Student: The target is a CheY-like chemotaxis protein: MKKFKDLECILLVDDDAPTNFIHTKMIQKSGVDVAIKAVTSAQEALDYITHTGAYEHTPDKMMQPGIIFLDINMPGLSGWDFIEEYRKLDSRFKIHVIIIMLTTSLNPADEAHAKSIAEIACFLHKPLKPETVVELSQRFFEEL

The starting nanobody is: EVQLVESGGGLVQAGGSLRLSCVASGIKRPLKQMAWYRQPPGNERDWVATIVGSETEYADSVKGRFTVSRDNAKNTLYLQMNSLEPEDTATYYCWDQFYKIWGQGTLVTVSS

Structure prediction before any mutation:
Amino acid sequence: MKKFKDLECILLVDDDAPTNFIHTKMIQKSGVDVAIKAVTSAQEALDYITHTGAYEHTPDKMMQPGIIFLDINMPGLSGWDFIEEYRKLDSRFKIHVIIIMLTTSLNPADEAHAKSIAEIACFLHKPLKPETVVELSQRFFEEL
Amino acid sequence: EVQLVESGGGLVQAGGSLRLSCVASGIKRPLKQMAWYRQPPGNERDWVATIVGSETEYADSVKGRFTVSRDNAKNTLYLQMNSLEPEDTATYYCWDQFYKIWGQGTLVTVSS
């Protein structure tokens, strides 16, 4: 197992539970030593990050995400809406957190839009591969 | 506290060159991914270039004219801008992906 400093948790944000399951398996196969949290809405992701709503009183096994894999197309708040809300958060919730857009979108405008957003470190297409998890971990974090 | 401070902006004639610097202070670990953005007057902030380790990527509008580099010993990110055009007029900002911070910006004005 490979362990990375400040990478304790990967947060998967995708309204499609089967996709979250598959990506959990890919992260597990990567050999990166990290907790995995999957949520199915942008609001649940914000609540998890800020320790509010369902996560307010018992943050058992809650860990600061080091990487967030964020889908674009979600009901209610989209991945773009998540970014707008994320920008408003106190810096203590954002430092050391790397946001990666992970989507099935084939719209070139979505990739161009993501590149214009500083908070998005990478734009990737599904499915997430185990080797990509290692590459991203090495790109943004120090291996221990 | 981690801070980014840009410098090197100014007035330059079309076809000219400028080198921008972004000095990082308060850092407790090596910077991994940094980028330059620019905001033209009255417009949204646009991506210019990104550096990750030794790898670089550029917006199509600046490829071949701009070069991003860095000096890790000085915690300084550079943007060499050549063959400047009036459309390059903007406030240029440095961004660090890990700390989620912007510099204050440095104004570049390219006159025709």

All structures and binding changes here are computed, not measured, with a structure prediction model scoring each variant's interface.

With each chain numbered sequentially, what do the binder swaps F98Y and K100Q do? F98 rests against target H96 and F141, while K100 touches target K94 and hydrogen-bonds to the V97 backbone.

Tutor: The score is essentially unchanged, so the parent sequence stays. Y98 trades target F141 for a hydrogen bond to D6, and Q100 trades target K94 for one to Y86, keeping V97. Gains and losses may cancel.

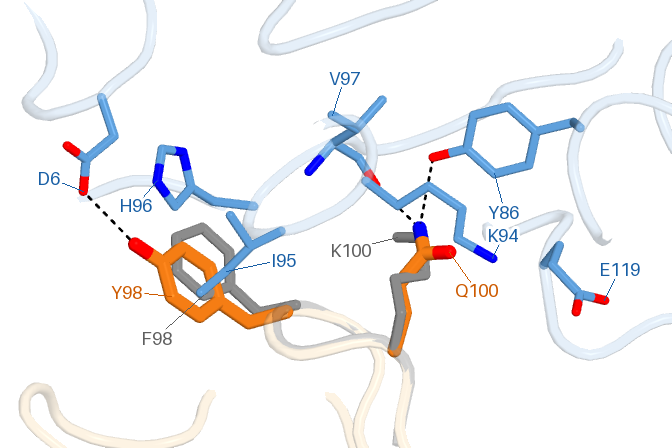
F98Y and K100Q, with old side chains gray, new ones orange, and target residues including D6, Y86 and H96 blue. The close-ups each come from a single predicted structure, whose polar contacts are dashed; a bond that most other predictions lack is treated as absent in the text.

Student: What about K32R with V52I? K32 lies against target F140, and V52 against target R139.

Tutor: Again the calculation has no preference, and neither swap is kept. R32 bonds to the target's Q138 and R139 backbones, and I52 reaches F140. Binder Q33 loses its bond to target A121, however, perhaps offsetting those gains.

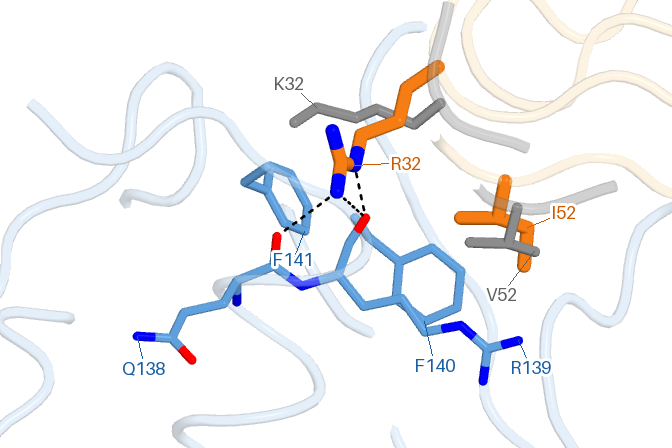
K32R and V52I beside target Q138, R139 and F140.

Student: And V52E with F98S, replacing the residues against target R139, H96 and F141?

Tutor: That variant is strongly disfavored by the calculation, with no reliable placement on the target. Losing two nonpolar contacts may be responsible, but the swaps cannot be separated.

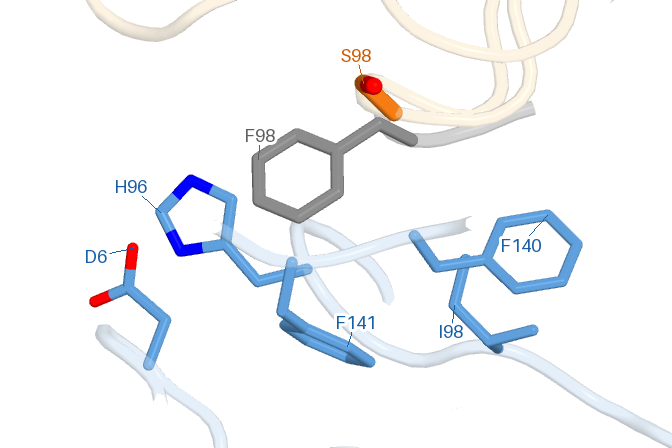
F98S, overlaid on the parent's pose, near target H96 and F141.

Student: How does K32F fare, where lysine meets target F140?

Tutor: It is far inferior by the score, and its docking is uncertain. A rigid ring may not fit where a flexible, charged chain does.

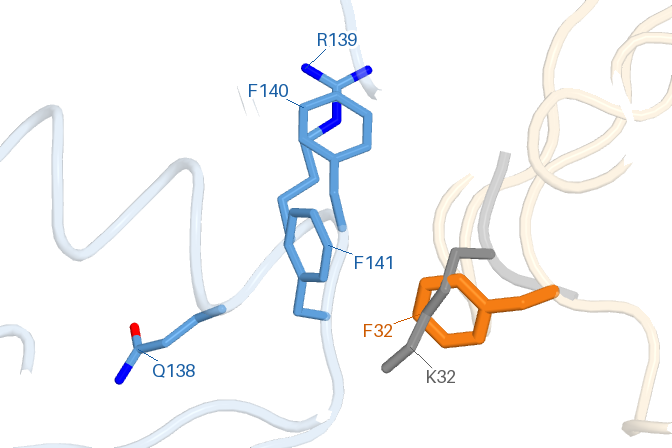
K32F near target R139, F140 and F141.

Student: Take P30K, Q33K and F98I. On the target, proline touches E142, glutamine bonds to the A121 backbone, and phenylalanine covers H96 and F141.

Tutor: The calculation heavily disfavors them and gives no trustworthy arrangement. Putting a charge in place of Q33 could be costly, though any of the three may contribute.

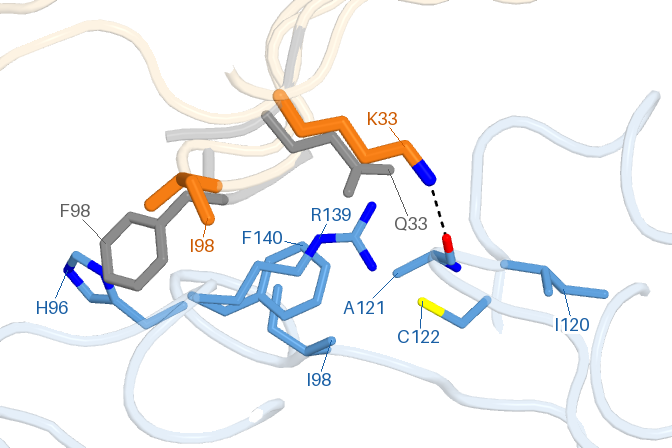
F98I and Q33K near target H96, A121 and F140.

Student: What of P30H with F98E, again changing the residues against target E142, H96 and F141?

Tutor: This variant is favored by the calculation and becomes the parent sequence. H30 has no stable partner. E98 keeps the backbone-to-backbone bond with target H96 and adds another hydrogen bond to it, and binder R29 now bonds to H96 too. Polar pairing around that histidine may help, although neither swap is tested alone.

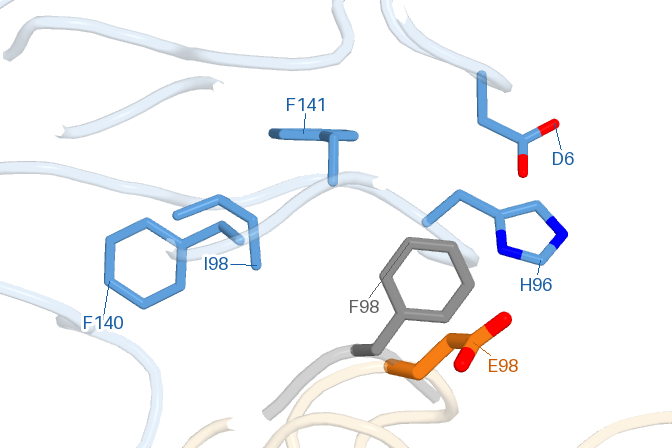
F98E near target D6, H96 and F141.

Student: In this parent, K100 bonds to the backbones of target K94 and V97. What does K100S do?

Tutor: By the score it is much inferior, and the binder has no dependable position. Serine is probably too short to reach those backbone groups.

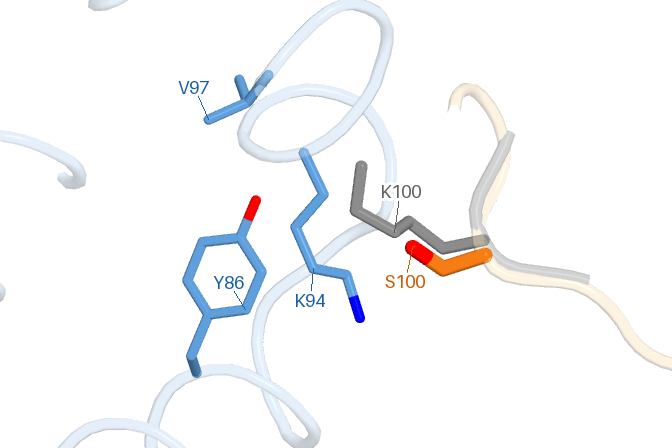
K100S, overlaid on the parent's pose, near target Y86, K94 and V97.

Student: How about R29L, E57P and E98S? R29 and E57 form salt bridges with target D6 and K115, respectively, and E98 bonds to target H96.

Tutor: Together they are sharply disfavored by the calculation. L29 and P57 make no lasting contact, and S98 retains only the backbone bond to target H96. Losing both salt bridges plausibly hurts, and proline may also distort the binder.

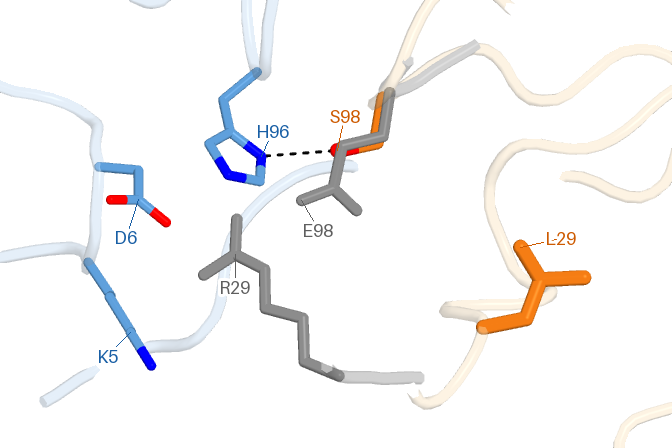
E98S and R29L near target K5, D6 and H96.

Student: Binder Q97 bonds to the backbone of target A118 and leans on E119. What happens with Q97W?

Tutor: It comes out far inferior by the score, without a credible docking. Tryptophan is likely too bulky for this spot against the target's loop.

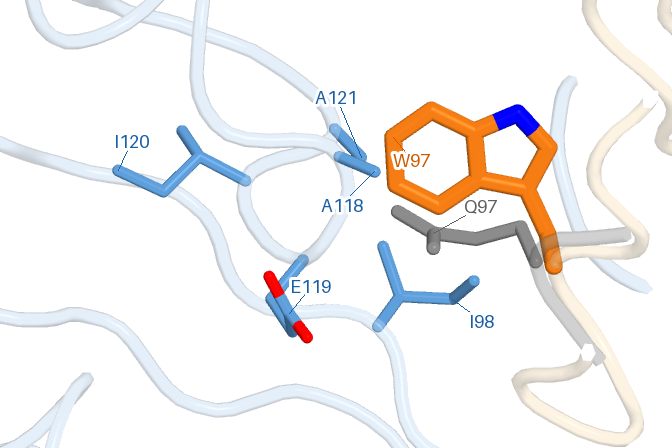
Q97W near target A118, E119 and A121.

Student: And E98F with K100Q? The old residues hydrogen-bond to target H96, K94 and V97.

Tutor: The calculation disfavors the pair. F98 lies against target D6, H96 and F141 but bonds only through its backbone, while Q100 holds target V97 and loses K94. Binder R29 also loses its bond to H96. These losses may outweigh the bonds gained elsewhere.

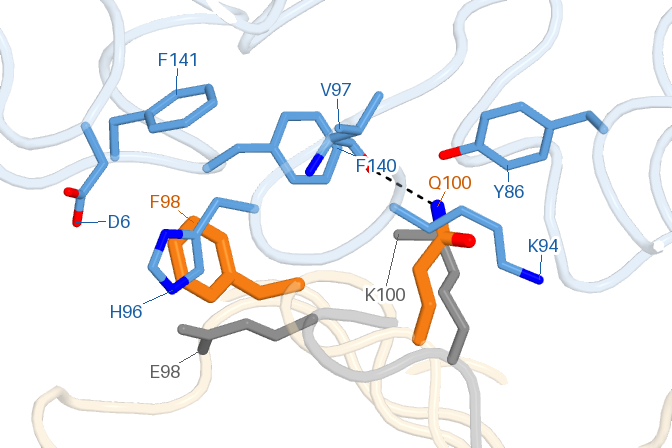
E98F and K100Q near target K94, H96 and V97.

Student: What about Q97N, shortening the glutamine that meets target A118 and E119?

Tutor: It is superior by the score and joins the parent sequence. N97 only grazes the target around V97, I98 and the A118 loop, while binder Q33 settles against target A121. These contacts do not clearly explain the gain.

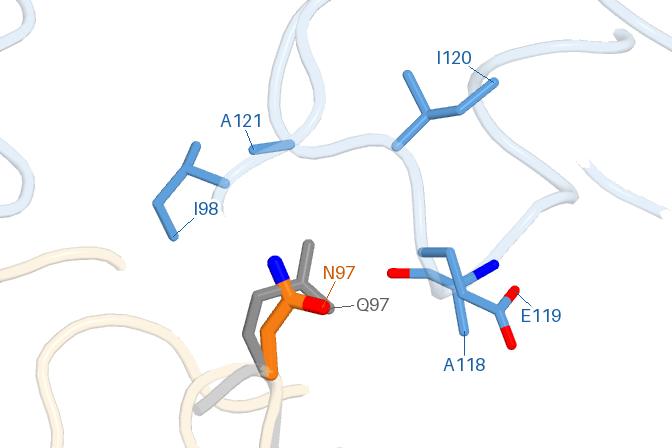
Q97N near target I98, A118 and A121.

Student: Consider E55T with N97F. E55 has a salt bridge to target R139, and N97 makes only those glancing contacts.

Tutor: This variant is strongly disfavored by the calculation. T55 disengages, and F97 sits against target A121, which binder Q33 no longer touches. The missing charge pair, crowding by the ring, or both could be responsible.

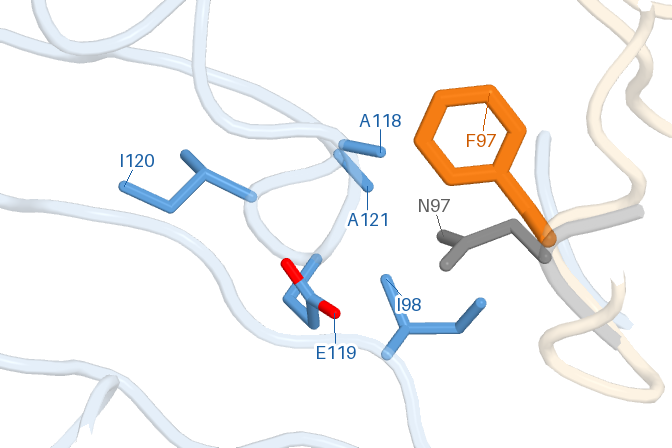
N97F near target A118, E119 and A121.

Student: What do V52W, N97Q and E98F do? On the target, valine touches R139 and F140, asparagine brushes the A118 loop, and glutamate bonds to H96 but sits near the similarly charged D6.

Tutor: The result is far superior by the score and becomes the parent sequence. W52 lies against target R139, Q97 regains the A118 backbone bond, and F98 contacts target D6, H96 and F141. Binder R29 and H30 now engage target E142. Tryptophan's broad face suits arginine, and removing glutamate may relieve repulsion, but no single swap can take the credit.

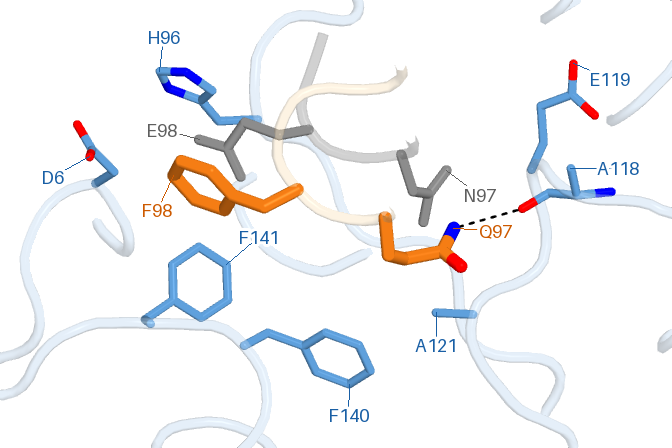
E98F and N97Q near target D6, H96, A118 and F141.

Student: How about W95F, F98L and K100Y? W95 bonds to the target's A118 backbone, F98 has the contacts just described, and K100 touches target K94 and bonds to V97.

Tutor: They are disfavored by the calculation. F95 still touches target A118 but lacks tryptophan's hydrogen-bond donor. L98 contacts target H96, I98 and F141, and Y100 bonds to target K94 and E119 instead of V97. The lost bonds to the target's backbone may matter more than the new ones.

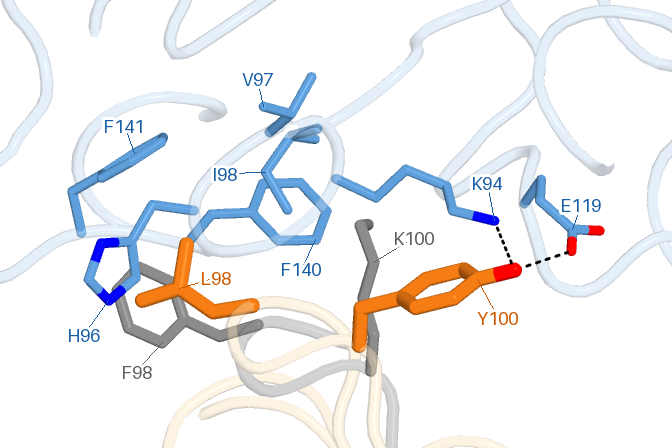
F98L and K100Y near target K94, H96 and E119.

Student: And K32R alone? K32 now bonds to the target's Q138 backbone and rests on R139 and F140.

Tutor: That is inferior by the score. R32 keeps the Q138 bond but shifts from target R139 toward F141, while binder R29 and H30 lose contacts with target E142. The larger head group may unsettle this binder loop.

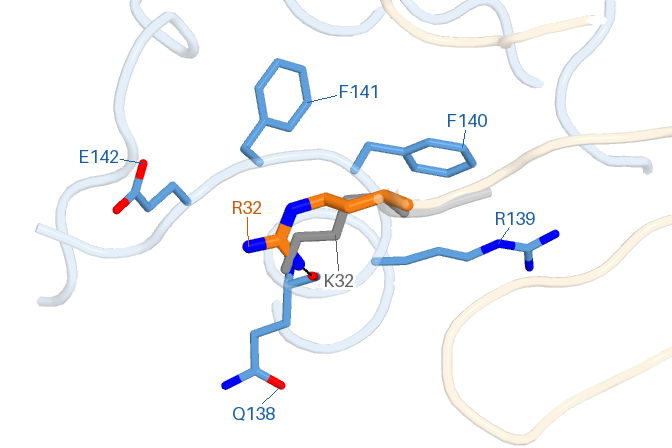
K32R near target Q138, F140, F141 and E142.

Student: Which design is best overall?

Tutor: The variant made by V52W, N97Q and E98F. Two of those swaps restore original residues, so it differs from the start only by P30H and V52W. It is strongly favored over the start, with a confidently predicted interface: EVQLVESGGGLVQAGGSLRLSCVASGIKRHLKQMAWYRQPPGNERDWVATIWGSETEYADSVKGRFTVSRDNAKNTLYLQMNSLEPEDTATYYCWDQFYKIWGQGTLVTVSS

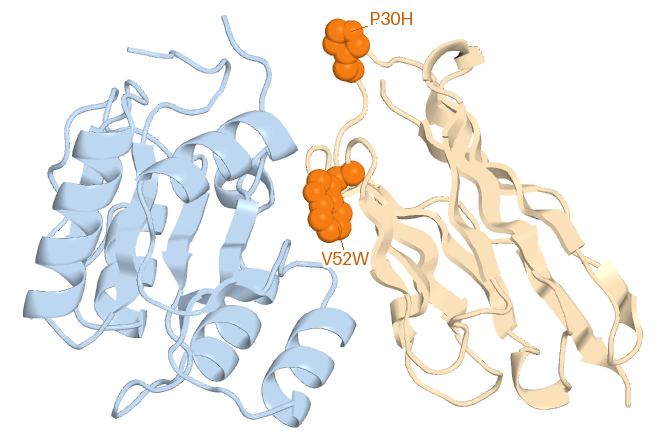
The final complex, with the target pale blue, the binder pale orange, and the P30H and V52W side chains as orange spheres.

Student: So what does this target want from a binder?

Tutor: The predictions favor side chains that hydrogen-bond to its backbone: binder W95 and Q97 to target A118, Q33 to A121, K32 to Q138, and the long K100 to V97. Around them, binder Y37 and W102 cover target A118, W47 and the acidic E57 meet target K115, and R29 and H30 engage target E142. The best combination sets aromatic W52 against target R139 and F98 against target H96 and F141, though binder E98 and N97 also appear in favored variants.

The predictions argue against large rings at binder positions 32 and 97, arginine alone at 32, and a short residue at 100. Removing salt bridges to target K115 or R139 also looks unfavorable, although that evidence comes only from combined swaps.